Scientist: The target is a Sphingomonas protein containing a spore coat protein U domain. Its sequence is: MPLFFLPIAAVVAAQAQPGTASTTVIYGVLAPVCTVEIATPAAVVSLDIRGAQSITPVTYHCNDVNGFTRQVSSQNGGALVRGTQRIGYRISQDGDAEIAIADASLAAPIVSTVGGSASVTGTSGMLSITVPVVPERLLAGDYTDVITIEITPN

The starting design is a 90-residue minibinder: QAGLTPEEKAKYDAEVKRKFDKLADEFIAEMRALFKKFEPPRKRGMTEEEYREFMKEQNEIQAKYSALIREVQKGSSLVHLVLKANYLGN

Predicted structure:
Amino acid sequence: MPLFFLPIAAVVAAQAQPGTASTTVIYGVLAPVCTVEIATPAAVVSLDIRGAQSITPVTYHCNDVNGFTRQVSSQNGGALVRGTQRIGYRISQDGDAEIAIADASLAAPIVSTVGGSASVTGTSGMLSITVPVVPERLLAGDYTDVITIEITPN
Amino acid sequence: QAGLTPEEKAKYDAEVKRKFDKLADEFIAEMRALFKKFEPPRKRGMTEEEYREFMKEQNEIQAKYSALIREVQKGSSLVHLVLKANYLGN
Repeated sequence: MPLFFLPIAAVVAAQAQPGTASTTVIYGVLAPVCTVEIATPAAVVSLDIRGAQSITPVTYHCNDVNGFTRQVSSQNGGALVRGTQRIGYRISQDGDAEIAIADASLAAPIVSTVGGSASVTGTSGMLSITVPVVPERLLAGDYTDVITIEITPN
Repeated sequence: QAGLTPEEKAKYDAEVKRKFDKLADEFIAEMRALFKKFEPPRKRGMTEEEYREFMKEQNEIQAKYSALIREVQKGSSLVHLVLKANYLGN
């Protein structure tokens, strides 16, 4: 079906189209749609807390029977950065086992495969970060990073 | 999103990123203003009344930006989360 619908309409002088004992059932093929959502565009990270800090829930939806691939990456390789100065951090995410992340580095992107049936109604987990060590002799100022989460249907 | 040419997808992704970045800057500015408003004197913490009002205002800012970001990320397969920390020197 070249287009999703609808079109043929009809009746076509109509509908019934030649052709078959044909039902005039019109149906479309749903293209996979995978979406990801966060609850905040930014988070302020405390440098005084050593344990995990909850940042935002992350919600995944995907109507692909084959599930999706998730990539989590950091602009600065898993560090809050000011000029040449870096404060390393690790991430975790709770939730279903397929979306869970256990205290991982973003020095390289984290790539995971998630099965299709778990995500049809949406699956969520809290994204948290841990700053295990604040280096000595940091310059005062703002340290930043950007986490990007992308999902792609399989 | 779906069915876009590579060029169209790149333009869409760039616009989404621009909107995320703008909202991130605005959110951080509002949160910093809130923290400054409730910064206690050096030798005492917040009173119970101050803490309650702080939490109320924090929740209001969060609800505002949760609604704003929902519109930007509607239908998106990609999100950007800005992280910020302020280091004051020990």

Where does it sit?

Colleague: A binder strand pairs with the target's Gly141 to Ile151 on one side and parts of Val36 to Val45 on the other, while two binder helices cover the target's Pro41. Every structure and outcome here is a computed prediction, not a laboratory measurement.

Scientist: Assess whether A24S with S66P damages binding. Binder Ala24 touches target Pro41, and Ser66 hydrogen-bonds to the target's Ala39 backbone.

Colleague: It does; predicted binding suffers badly. Neither new residue keeps a steady contact, and the binder shifts. Proline may disrupt the second helix, though the substitutions aren't tested separately.

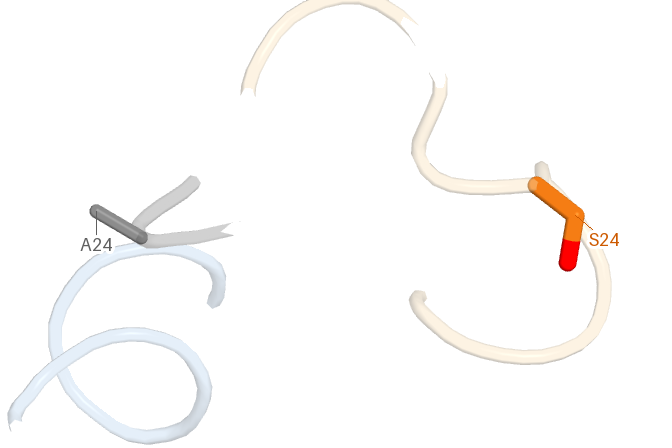
A24S, with the old binder laid onto the new pose and no target residue near enough to draw; close-ups show old side chains gray, new ones orange and target residues blue. Each close-up shows one of several predicted models, with close polar atoms joined by dashes; the text counts only contacts that most of the models share.

Scientist: I'm tempted to drop S76N with V82P. Ser76 pairs with target Val36, and Val82 with target Pro41 and Ala43, all through the backbone. Would I miss a better binder?

Colleague: No, drop it; predicted binding declines. Asn76 keeps its bond, but Pro82 loses the one to Pro41. Proline has no amide hydrogen to donate, which probably weakens the pairing.

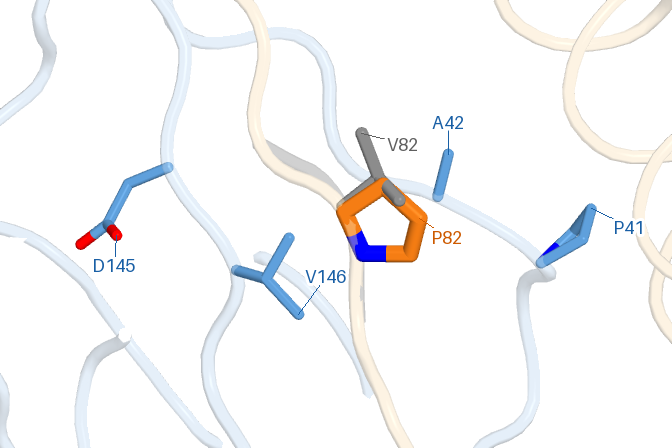
V82P beside target Pro41, Ala42, Asp145 and Val146.

Scientist: Ser77 pairs with target Ile151, and Ala85 nestles against target Val45 and Leu47. If I introduce S77A and A85R, does binding go down?

Colleague: Yes, it is predicted to drop sharply, with no reliable placement of the binder. Arginine is plausibly too large and too charged for that hydrophobic spot.

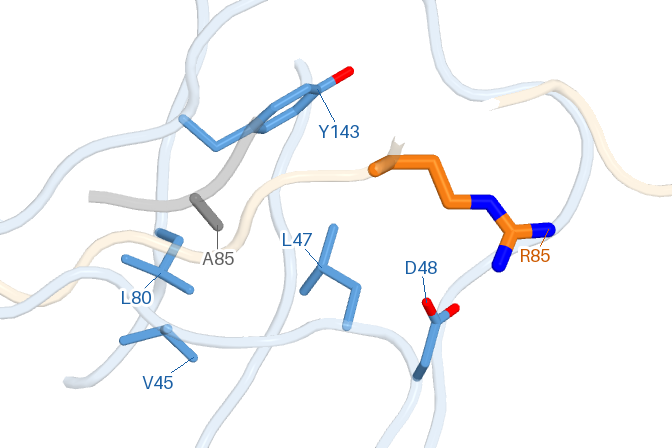
A85R laid onto the earlier pose, near target Val45, Leu47 and Tyr143.

Scientist: I need a short answer: what is the expected effect of Y65I with G75A? Tyr65 rests on target Pro41, and Gly75 grazes target Thr35.

Colleague: They are expected to diminish binding greatly, and the complex becomes uncertain. Losing an aromatic ring against proline could matter, but so could restricting the glycine loop.

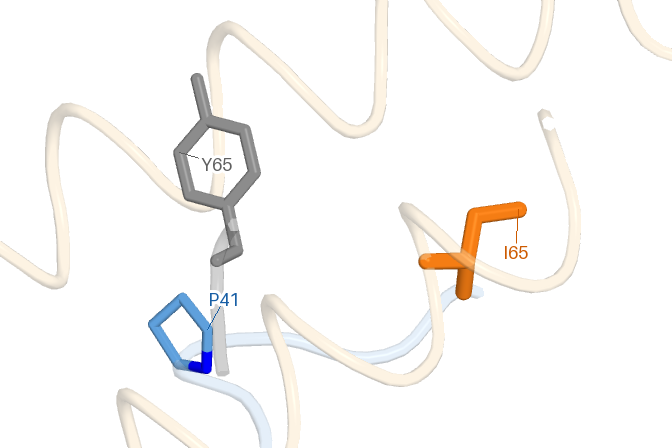
Y65I laid onto the earlier pose, beside target Pro41.

Scientist: Up, down or flat for Q1N with F20K? Gln1 brushes target Cys34, and Phe20 lies against target Ile38.

Colleague: Far down, in the prediction. Asn1 has no stable partner, Lys20 only skims target Pro41, and binder Phe27 loses Pro41. Lysine likely replaces the hydrophobic ring poorly.

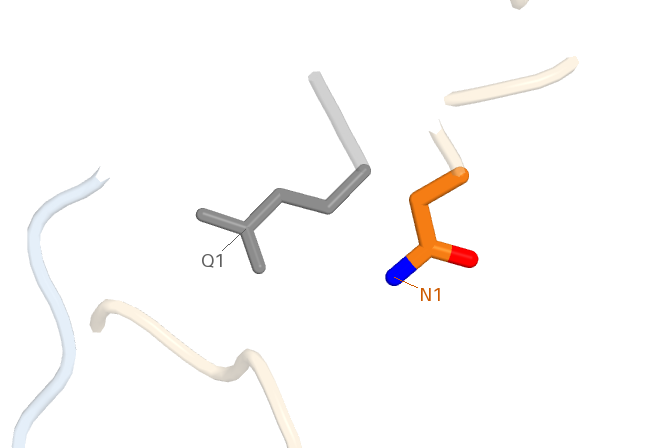
Q1N, with the old binder laid onto the new pose and no target residue near enough to draw.

Scientist: Compare the F27I, Y87F mutant with the parent sequence, our best so far: which binds more tightly? Phe27 covers target Pro41 and Ala42; Tyr87 meets target Leu47, Leu138 and Tyr143.

Colleague: The parent sequence, by a wide predicted margin. Phe87 keeps those neighbors and adds Leu139, but Ile27 loses Pro41, as do binder Leu23 and Tyr65. Loosened helix packing may be the cost.

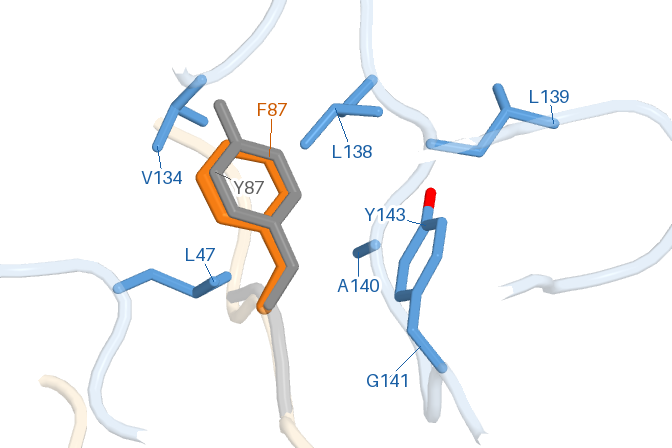
Y87F among target Leu47, Leu138, Leu139 and Tyr143.

Scientist: Assess whether Q1L with F20K damages binding. Again, Gln1 is lightly against target Cys34 and Phe20 against target Ile38.

Colleague: It does; modelled binding suffers heavily. Leu1 finds no lasting contact, and Lys20 again gives up Ile38. The repeat implicates F20K, although position 1 changes both times.

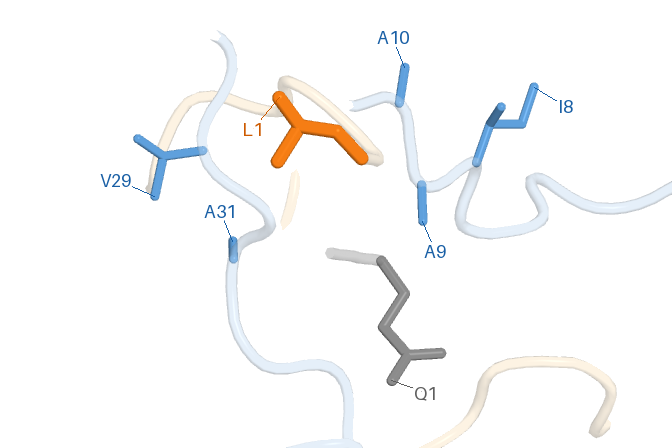
Q1L, with the old binder laid onto the new pose, near target Ile8, Val29 and Ala31.

Scientist: Would dropping F27Y with L81K mean missing a better binder? Phe27 touches target Pro41 and Ala42, and Leu81 sits among target Ile38, Ala42 and Ile55.

Colleague: No; predicted binding declines. Tyr27 adds target Thr40, and Lys81 hydrogen-bonds to Thr40 and the Ala42 backbone. Those bonds probably don't repay burying a charge among hydrophobic residues.

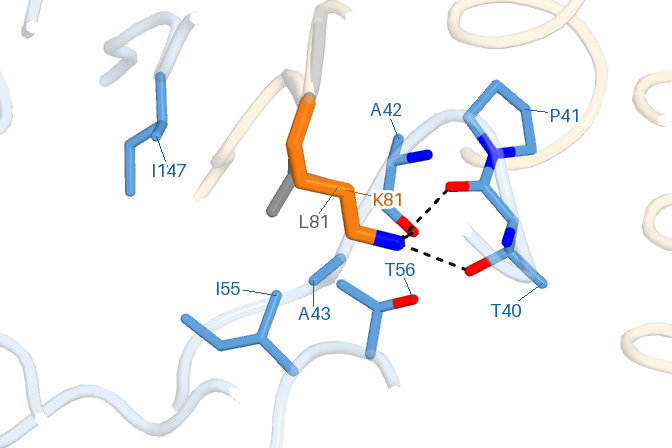
L81K among target Thr40, Ala42, Ile55 and Thr56.

Scientist: If I introduce S66L and Y87M, does binding go down? Ser66 bonds to target Ala39, and Tyr87 lies among target Leu47, Leu138 and Tyr143.

Colleague: No, it goes up in the prediction, so this becomes the parent sequence. Leu66 trades its hydrogen bond for nonpolar contact with Ala39, and Met87 adds target Ala140. Flexible methionine may fit that patch well, but either substitution could be responsible.

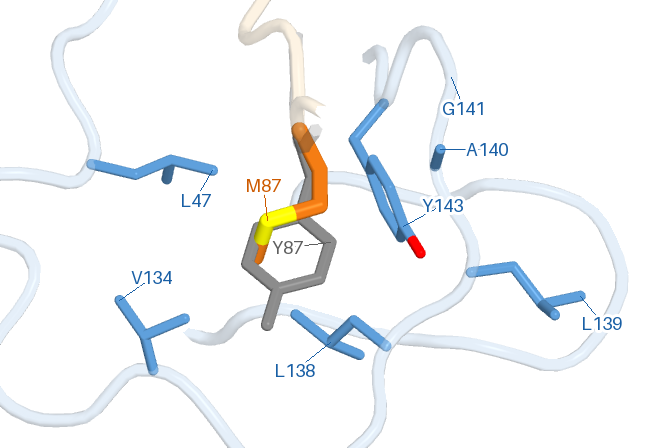
Y87M among target Leu47, Leu138, Ala140 and Tyr143.

Scientist: Briefly, what should I expect from I28V with A85I? Ile28 started out against target Ala42, and Ala85 against target Val45 and Leu47.

Colleague: Much weaker predicted binding, with no dependable pose. Arginine and isoleucine at 85 both accompany this result, suggesting the space is too tight even for a larger hydrophobic residue.

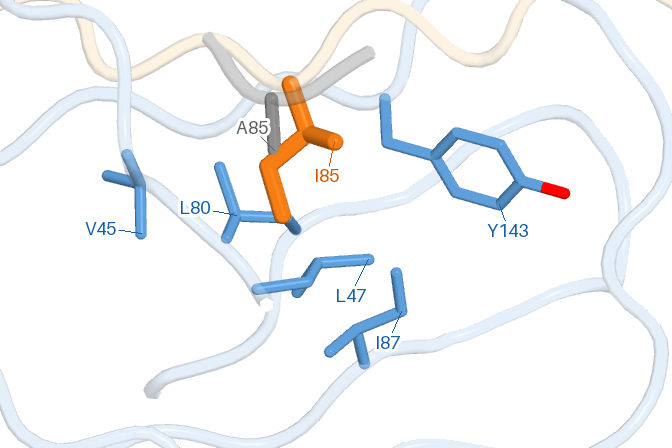
A85I near target Val45, Leu47, Leu80 and Tyr143.

Scientist: Up, down or flat for S77R with L81S? Ser77 pairs with target Ile151, and Leu81 contacts target Ile38 and Ala42.

Colleague: Steeply down, as modelled. Arg77 gains a salt bridge to target Glu150, but Ser81 retains only its backbone bond to target Ile147. Serine probably leaves the hydrophobic pocket unfilled.

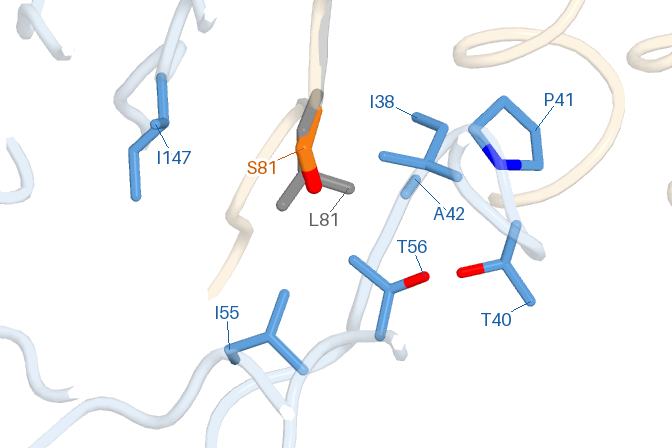
L81S near target Ile38, Ala42, Ile55 and Ile147.

Scientist: Which binds more tightly, the I69M, L81M mutant or the parent sequence? Ile69 spans target Ile38 to Pro41, and Leu81 meets Ile38 and Ala42.

Colleague: The mutant is predicted to, and becomes the parent sequence. Met69 settles on target Pro41 and Ala42, while Met81 keeps Ile38 and reaches Pro41, Thr56, Leu127 and Ile147. A long, uncharged chain seems to suit that pocket, though Met69 may share the credit. Binder Phe20 leaves Ile38 and Pro41, so those contacts appear dispensable here.

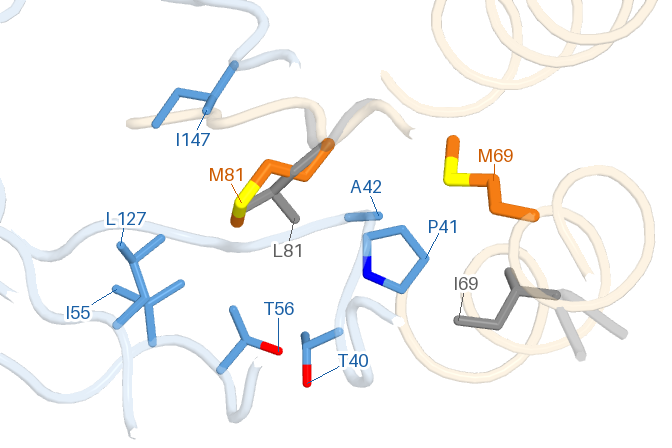
L81M and I69M near target Pro41, Ala42, Thr56, Leu127 and Ile147.

Scientist: Assess whether G75L with M87W damages binding. Gly75 skims target Cys34 and Thr35, and Met87 touches target Leu138, Ala140 and Tyr143.

Colleague: It doesn't; predicted binding is stable, and the parent sequence stays. Leu75 remains peripheral. Trp87 reaches target Leu47 and Val134 and hydrogen-bonds to the Leu138 backbone, so there seems to be room for bulk, without evident benefit.

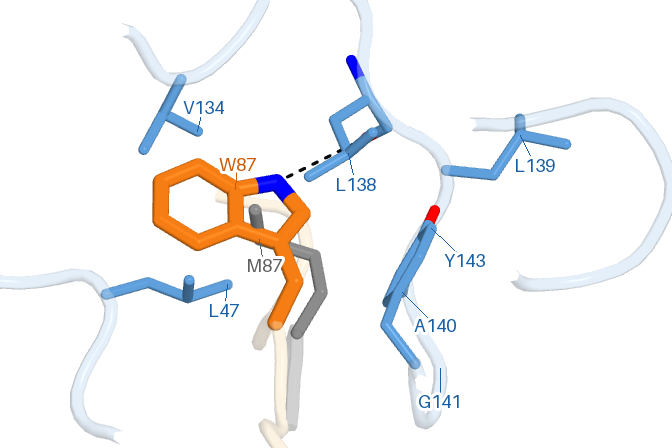
M87W among target Leu47, Val134, Leu138 and Tyr143.

Scientist: I'm inclined to drop A2P with G75D. Ala2 only grazes target Val33, as Gly75 does Cys34 and Thr35. Would I miss an improvement?

Colleague: No, it is predicted to bind about the same. Pro2 rests against Val33, and Asp75 brushes Thr35. This tolerance at 75 suggests that Y65I caused the earlier loss, though on a different parent sequence.

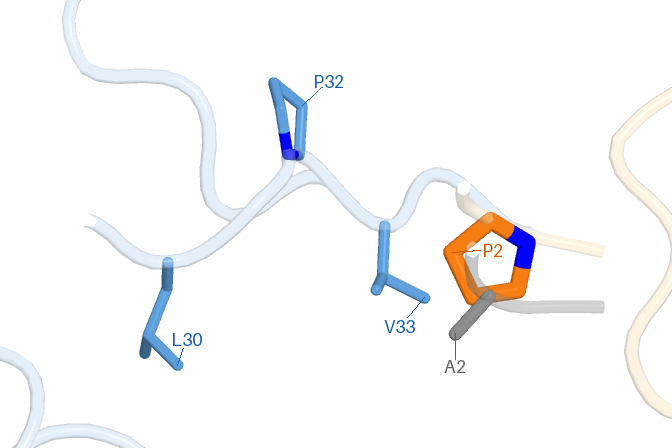
A2P beside target Leu30, Pro32 and Val33.

Scientist: Leu66 now touches target Thr40 to Ala42, and Lys84 touches target Thr144 and forms a salt bridge with Asp142. With L66S and K84I, does binding go down?

Colleague: No, the prediction goes up, and both are carried forward. The restored Ser66 hydrogen-bonds to the Ala42 backbone. Ile84 gives up the salt bridge but adds target Val44, which binder Met31 also reaches. Isoleucine favors strands and may complete a hydrophobic cluster, although its effect isn't isolated.

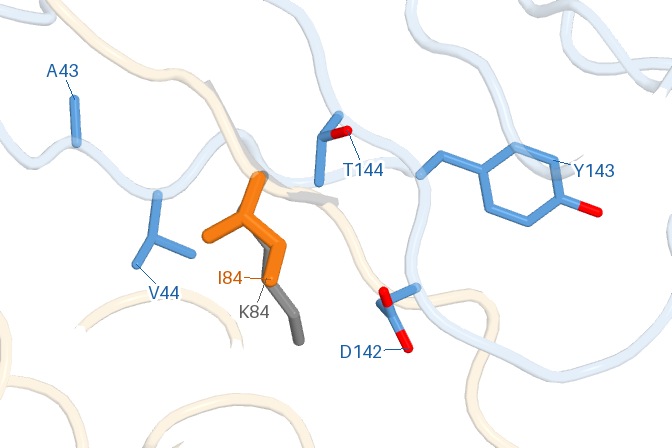
K84I near target Val44, Asp142 and Thr144.

Scientist: In short, what is the expected effect of F27V with L78A? Phe27 now touches just target Ala42, and Leu78 lies across target Thr148 and Glu150.

Colleague: Essentially none is expected. Val27 keeps Ala42, and Ala78 keeps Glu150. Position 27 may need less bulk now that it no longer covers target Pro41.

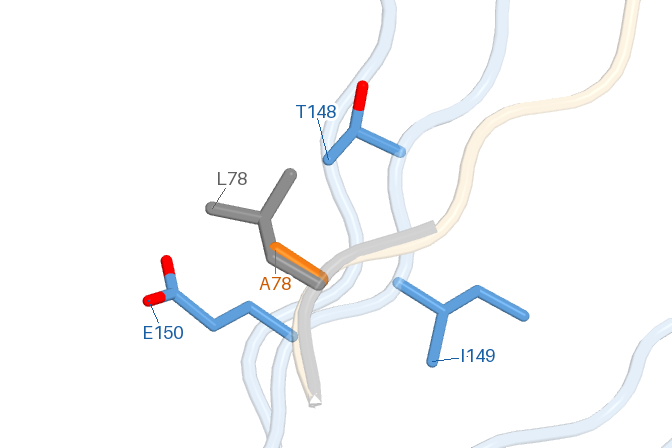
L78A beside target Thr148, Ile149 and Glu150.

Scientist: Up, down or flat for Q58Y with L78W? Gln58 contacts target Val44, and Leu78 target Thr148 and Glu150.

Colleague: Flat, by prediction. Both aromatics keep the same partners, while binder Lys9 loses its salt bridge to Glu150. With both alanine and tryptophan tolerated, position 78 is probably fairly exposed.

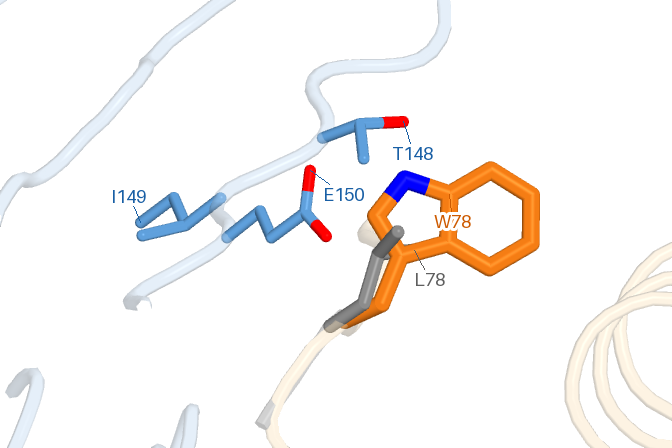
L78W beside target Thr148, Ile149 and Glu150.

Scientist: Compare the F35R, N86Y mutant with the parent sequence: which binds more tightly? Phe35 leans on target Asp142, and Asn86 lightly touches target Leu47, Gly141 and Asp142.

Colleague: Neither; their predictions look equivalent. Arg35 forms a salt bridge with Asp142, and Tyr86 makes only glancing contact. The contacts don't explain why that bridge adds nothing.

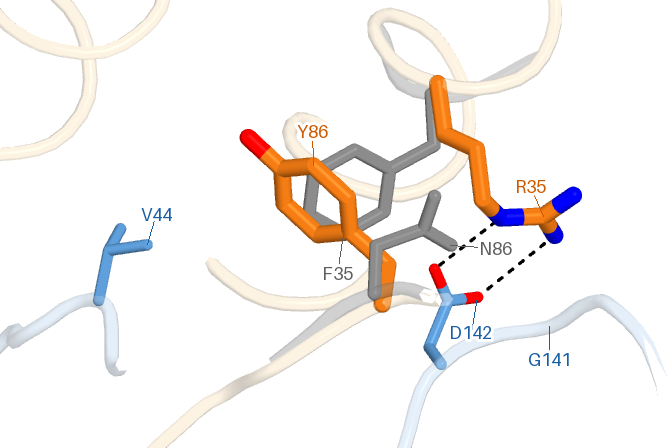
N86Y and F35R near target Val44, Gly141 and Asp142.

Scientist: Which design is best overall?

Colleague: The one carrying I69M, L81M, K84I and Y87M, with serine back at 66. It has a confidently modelled interface and is predicted to bind far better than the start: QAGLTPEEKAKYDAEVKRKFDKLADEFIAEMRALFKKFEPPRKRGMTEEEYREFMKEQNEIQAKYSALMREVQKGSSLVHMVLIANMLGN

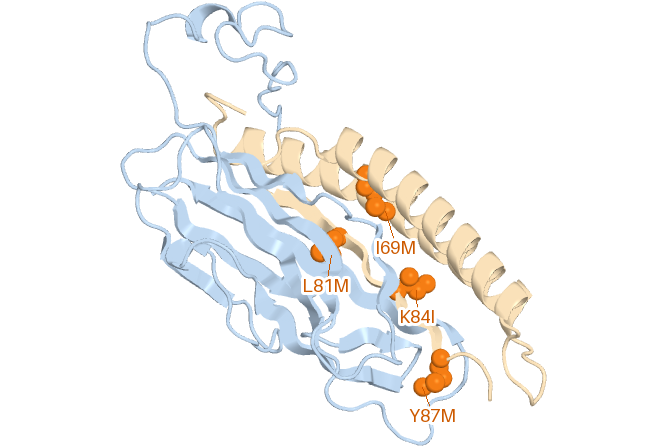
The final complex, with the target pale blue, the binder pale orange and side chains that differ from the start as orange spheres.

Scientist: So what does this target want from a binder?

Colleague: The predictions favor an unbroken strand through binder positions 77 to 87, paired with the target on both sides. Along it, they favor hydrophobic side chains: Val79 against target Val36 and Ile38, methionine at 81 reaching Leu127 and Ile147, and Leu83 against Val45 and Ile129. They also favor isoleucine at 84 beside target Val44, a small alanine at 85, and methionine or tryptophan at 87 near Leu138 and Tyr143. From the helices, Ser66 and Met69 cover target Pro41 and Ala42, while binder positions 75, 78 and 86 look permissive.

The things to avoid are proline at 66 or 82, lysine or serine at 81, bulk at 85, and probably lysine at 20 or isoleucine at 65. Because the substitutions come in pairs, these are inferences, but the predictions generally favor well-fitted hydrophobic packing over added salt bridges.